# A nanobody against the glycine cleavage system H protein

Our starting design is a 119-residue nanobody that sits across strands and loops of its target, the glycine cleavage system H protein from the Cyanobacteriota/Melainabacteria group. All structures and binding outcomes here are computed, with nothing measured experimentally.

Target: MAKAEDYGIPEGTKFLDTHEYILFDEDSEVALVGISHYAAEQLGDIVYVELPDVGEQFEQGDTFGTIESVKAASDLYMPVSGTITAVNHILEEEPELVNDSCYTDGWMLEITVNKAKQLDDLMDGEGYIEYVEKAAV

Starting nanobody: QVQLVETGGGLVQPGGSLRLSCAASGFIFSYFSIGWARQVPGKGLEWVSRISVDGTATYQDSVKGRFTISRDNAKSTVYLQMNSLKPEDTAVYYCAKPLFEDNKLKTLWGQGTQVTVSS

Numbering runs sequentially along each chain, and residues belong to the nanobody unless marked as the target's. Of the three binding loops, CDR1 reaches target Ile90 and Glu110, CDR2 lies against target Val54, Thr85 and Ala86, and CDR3 covers a patch around target Pro10, Leu23 and Val30. Framework Trp47 meets target Asp27 and Ser28.

Each design is made from, and compared with, the best so far: the parent.

## CDR2 and the neighbouring loops

Arg50 hydrogen-bonds to the backbone of target Ser28 and rests against target Thr112, while Ser52 touches target Thr85. Does mutating Arg50 to Tyr and Ser52 to Glu hurt binding?

Result: Yes, predicted binding suffers greatly. No reliable pose emerges. Losing arginine's hydrogen bond or adding negative charge to an acidic surface could each be responsible.

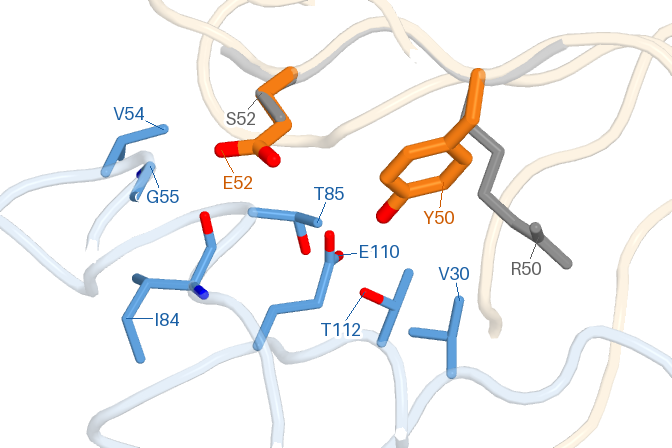
Arg50 to Tyr and Ser52 to Glu, overlaid on the parent's pose near target Thr85 and Thr112, with old side chains gray, new ones orange and target residues blue. Each close-up shows one of several predicted models, with close polar atoms joined by dashes; only those that persist from model to model count as bonds in the text.

Tyr31 touches target Ile90, Ser52 touches target Thr85, and Asn103 lies on target Pro10 while pairing backbones with target Glu11. Are Tyr31 to Phe, Ser52 to Thr and Asn103 to Phe together a gain, a loss or a wash?

Result: A large predicted loss. The nanobody's placement becomes uncertain. Phenylalanine at 103 is the biggest chemical change, but we cannot separate the three.

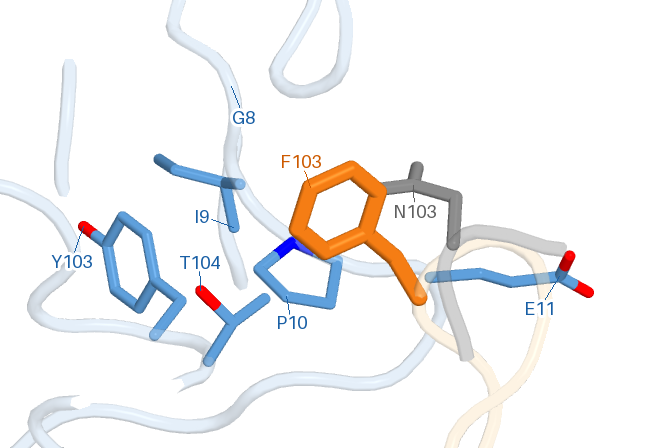
Asn103 to Phe, overlaid on the parent's pose near target Pro10 and Glu11.

Phe100 nestles against target Pro10, Leu23 and Thr104. Does Phe100 to Leu, combined with Ser52 to Ala beside target Thr85, favour or disfavour binding?

Result: It disfavours binding in the prediction. The new contacts are unclear, though leucine may cover this largely nonpolar patch less fully than a ring does.

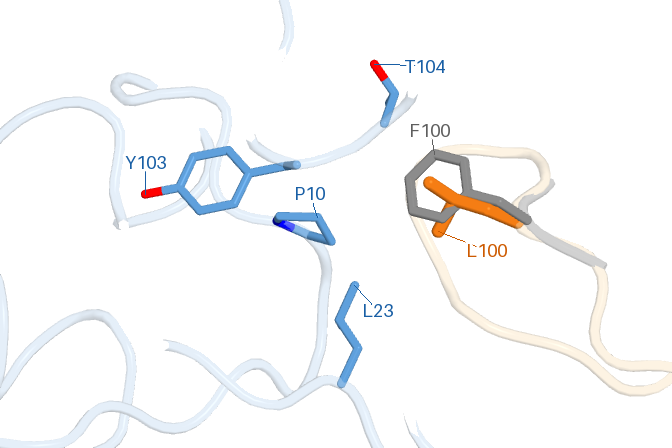
Phe100 to Leu beside target Pro10, Leu23 and Thr104.

## The polar side of CDR3

Lys106 only grazes target Asp25. After Lys106 to Arg, how well is the nanobody expected to bind?

Result: Probably about as well as before, so the parent stays. Arginine keeps the positive charge and the same glancing contact. Elsewhere, Val53 loses touch with target Val54.

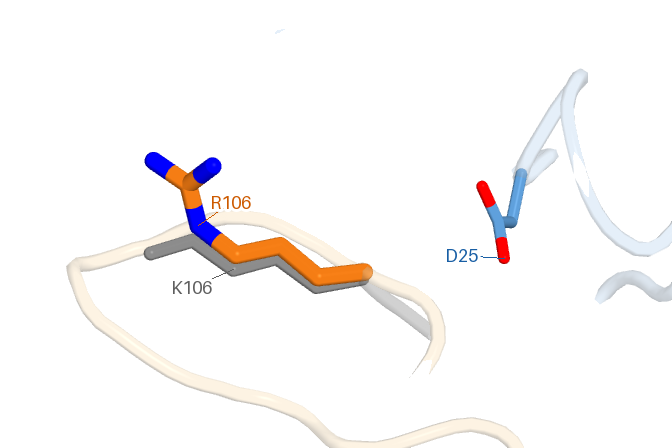
Lys106 to Arg beside target Asp25.

Return to Asn103, on target Pro10 and backbone-bonded to target Glu11. Does Asn103 to Asp alone gain or lose affinity?

Result: It loses a great deal of predicted affinity, and no dependable pose remains. Aspartate is nearly the same shape, so the likely trouble is negative charge near target Glu11, or loss of the amide.

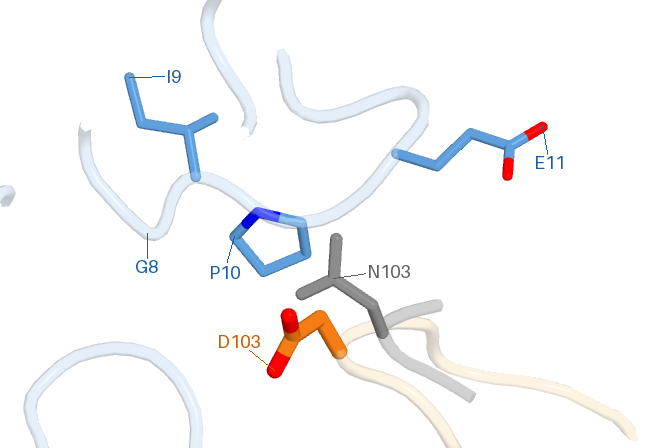
Asn103 to Asp, placed on the parent's pose near target Pro10 and Glu11.

## Where CDR1 and CDR2 meet the strands

Val53 contacts target Val54 and Ala86, and its backbone hydrogen-bonds with that of target Thr85. Does Val53 to Trp hurt binding?

Result: Yes, computed binding suffers. We have no trustworthy geometry, but the bulky ring may keep the two backbones from pairing.

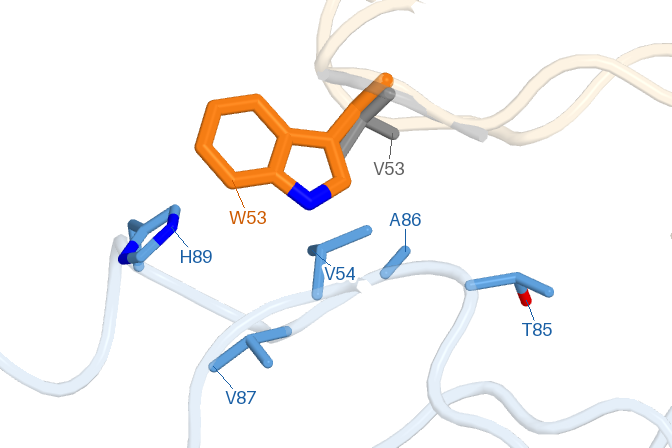
Val53 to Trp, overlaid on the parent's pose near target Val54, Thr85 and Ala86.

Tyr31 meets target Ile90, Arg50 meets target Ser28 and Thr112, and Asp54 leans on target Val54. What about Tyr31 to Trp, Arg50 to Glu and Asp54 to Ile: gain, loss or wash?

Result: A heavy predicted loss, with the pose in doubt. Reversing the charge at 50 near the target's glutamates is a plausible cause, although either companion mutation could contribute.

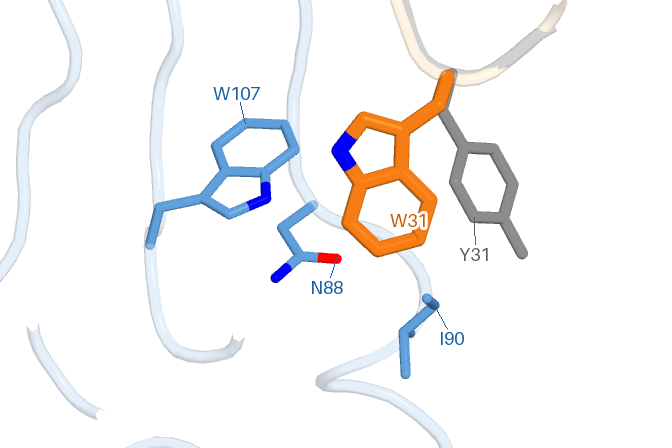
Tyr31 to Trp, placed on the parent's pose near target Ile90 and Trp107.

Take Val53 again, against target Val54, Thr85 and Ala86. Does Val53 to Thr favour or disfavour binding?

Result: It disfavours modelled binding, leaving the contacts uncertain. Threonine trades a methyl for a hydroxyl, which may cost nonpolar packing in this parent.

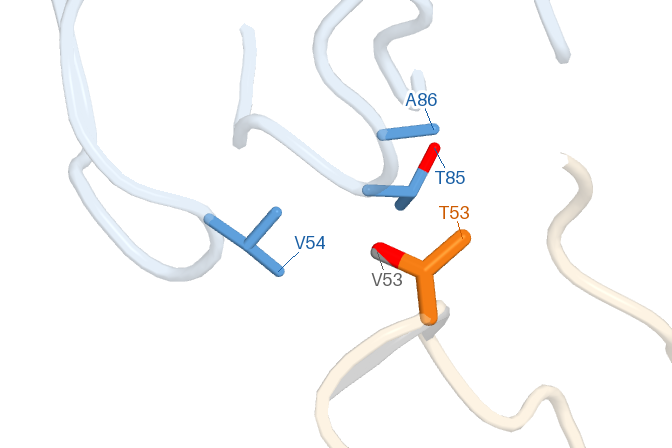
Val53 to Thr beside target Val54, Thr85 and Ala86.

Ser33 hydrogen-bonds to target Glu110, Asp54 touches target Val54, and Asn103 meets target Pro10 and Glu11. After Ser33 to Lys, Asp54 to Met and Asn103 to Gln, what binding should we expect?

Result: Probably much weaker than before, with no convincing pose computed. All three side chains grow longer, so crowding is one possible explanation.

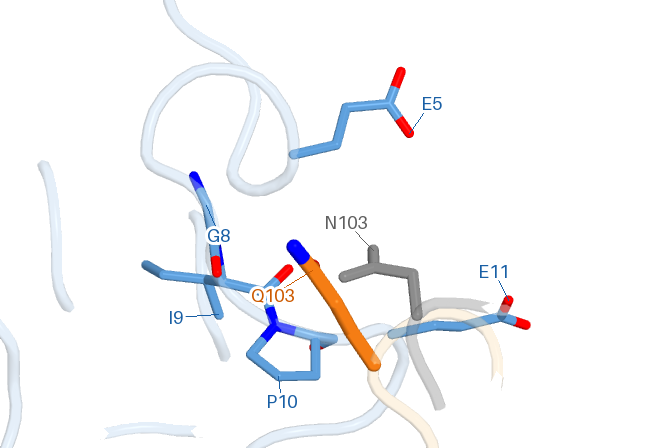
Asn103 to Gln, overlaid on the parent's pose near target Pro10 and Glu11.

## The packing face of CDR3

Pro98, at the base of CDR3, rests on target Val30. Does Pro98 to Ala gain or lose affinity?

Result: It gains a great deal of predicted affinity and becomes the parent. Ala98 still touches target Val30, and the new bonds appear elsewhere. The Ser33 backbone hydrogen-bonds to target Glu110, Arg50 forms a salt bridge with target Glu29, and Thr107 hydrogen-bonds to the backbone of target Ser28. Proline constrains the backbone, so removing it may let the loops settle more snugly.

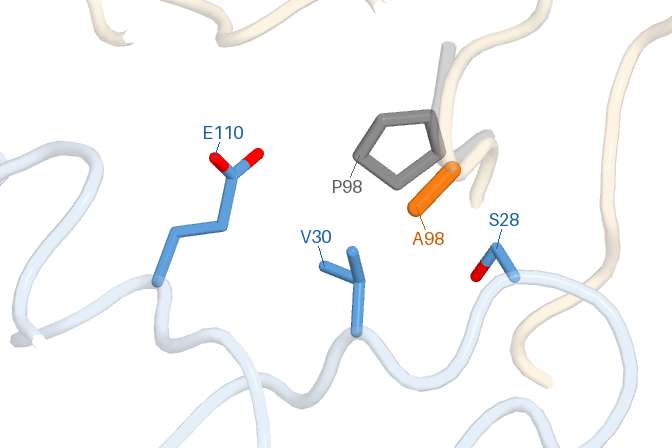
Pro98 to Ala beside target Ser28, Val30 and Glu110.

Ala98 sits on target Val30, Asn103 meets target Pro10 and Glu11, and Leu105 fits among target Leu23, Asp25, Ala31 and Leu32. Do Ala98 to Met, Asn103 to Ile and Leu105 to Lys hurt binding?

Result: Yes, predicted binding suffers badly, and the nanobody cannot be placed reliably. Lysine in a mostly hydrophobic site is probably costly, but extra bulk at 98 and the lost amide at 103 are also suspects.

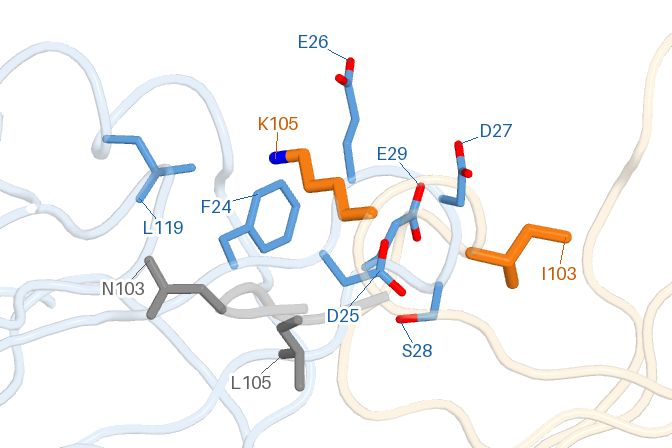
Leu105 to Lys and Asn103 to Ile, overlaid on the parent's pose with target Phe24, Asp25 and Glu26.

## Across the three loops

Tyr31 touches target Ile90, Arg50 now bonds with target Ser28 and Glu29, and Val53 meets target Val54, Thr85 and Ala86. Are Tyr31 to Val, Arg50 to Tyr and Val53 to Leu a gain, a loss or a wash?

Result: A large computed loss, without a settled pose. Tyrosine cannot make arginine's salt bridge, which may matter, though this design does not isolate that change.

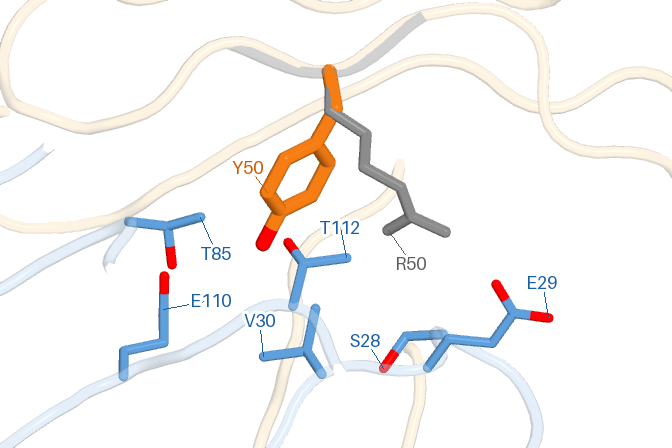
Arg50 to Tyr, placed on the parent's pose near target Ser28 and Glu29.

Consider Tyr31 on target Ile90, Val53 against target Val54, Thr85 and Ala86, and Asp54 on target Val54. Do Tyr31 to Ser, Val53 to Thr and Asp54 to Asn favour or disfavour binding?

Result: They favour predicted binding, and all three join Ala98 in the new parent. Ser31 leaves target Ile90 and just brushes target Ala86 and Trp107. Thr53 gives up target Val54, keeps its other contacts and adds a hydrogen bond to the backbone of target Thr85. Asn54 stays on target Val54.

Recall that Val53 to Thr alone is a predicted loss in the starting design. Its hydroxyl may pay off only in these new surroundings, or the gain may come from its companions, perhaps through removing the negative charge at 54.

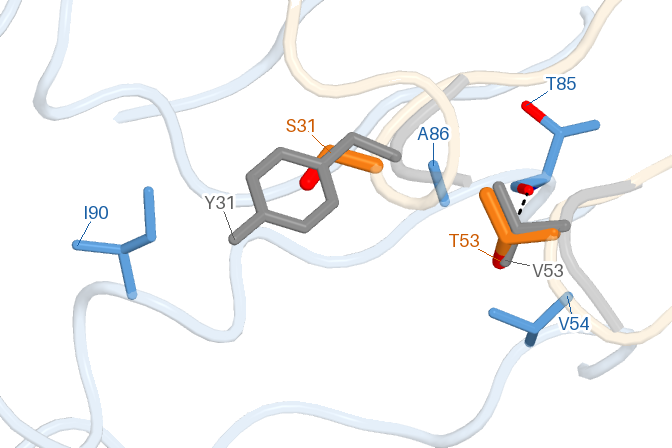
Val53 to Thr and Tyr31 to Ser with target Val54, Thr85, Ala86 and Ile90.

Phe32 lies against target Trp107, Ser33 bonds to target Glu110 through backbone and side chain, and Ser52 touches target Thr85. Does a design with Phe32 to Ser, Ser33 to Arg and Ser52 to Lys gain or lose affinity?

Result: Predicted affinity falls sharply, and the contacts are unresolved. Added positive charge does not guarantee a gain on this acidic target. The long side chains may not fit, and losing the aromatic ring may add to the cost.

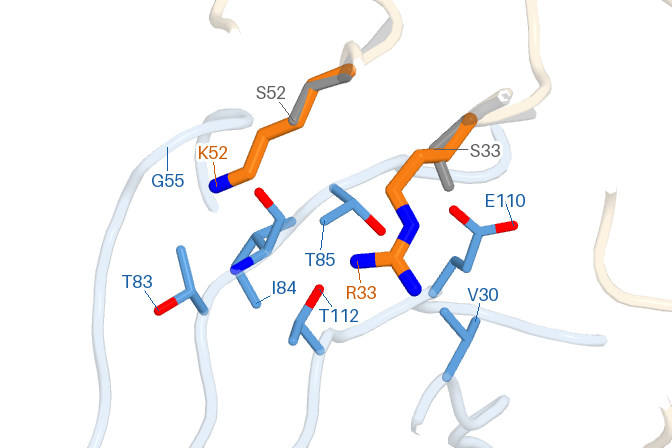
Ser33 to Arg and Ser52 to Lys, overlaid on the parent's pose near target Thr85 and Glu110.

Ser52 rests on target Thr85, and Lys106 skims target Asp25. After Ser52 to Ala and Lys106 to Arg, how well is the nanobody expected to bind?

Result: Probably better than before, and both mutations are kept. Their contacts are unchanged and do not explain the gain. Arg106 alone is neutral in the starting design, which hints at Ala52, but neither is tested singly in this parent.

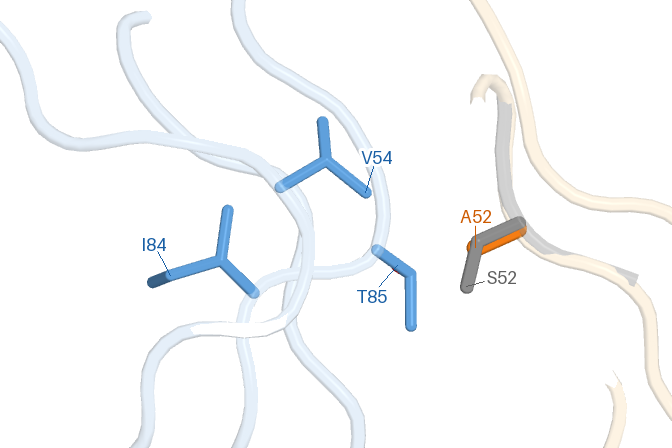
Ser52 to Ala beside target Val54, Ile84 and Thr85.

## The whole interface

This last design is the best overall, with a confidently modelled interface and far better predicted binding than the start. It carries Tyr31 to Ser, Ser52 to Ala, Val53 to Thr, Asp54 to Asn, Pro98 to Ala and Lys106 to Arg.

Final nanobody: QVQLVETGGGLVQPGGSLRLSCAASGFIFSSFSIGWARQVPGKGLEWVSRIATNGTATYQDSVKGRFTISRDNAKSTVYLQMNSLKPEDTAVYYCAKALFEDNKLRTLWGQGTQVTVSS

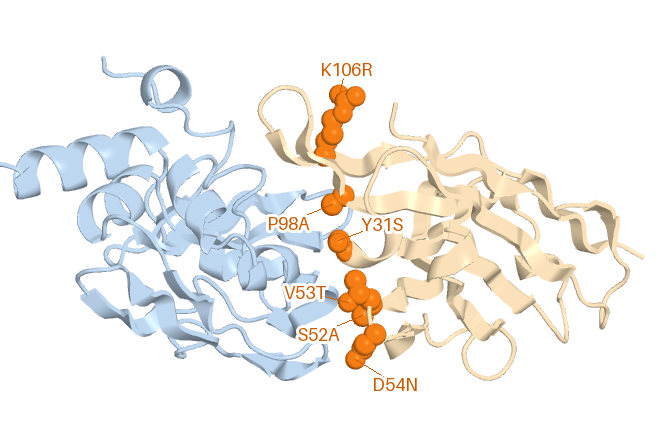
The final complex, with the target pale blue, the nanobody pale orange and the mutated side chains as orange spheres.

So what does this target want? Most clearly, the predictions favour alanine over proline at 98, against target Val30. The best design also retains hydrophobic Phe100 and Leu105 around target Leu23, and aromatic Phe32 on target Trp107.

Around these, the predictions favour well-placed polar groups: Ser33 at target Glu110, Arg50 at target Ser28, and neutral Asn103 beside target Pro10 and Glu11. Trp47 and Thr107 hold the target's stretch from Asp25 to Ser28, and Lys104 forms a salt bridge with target Glu11, although these three go untested. Along target Thr85 and Val54, compact, uncharged Ala52, Thr53 and Asn54 are favoured in combination, while position 31 can do without a ring.

The predictions argue directly against aspartate at 103 and tryptophan at 53. More tentatively, because those mutations come in groups, they argue against replacing Arg50, shrinking Phe32 or Phe100, putting a charge at 105, or placing long, charged side chains at 33 and 52.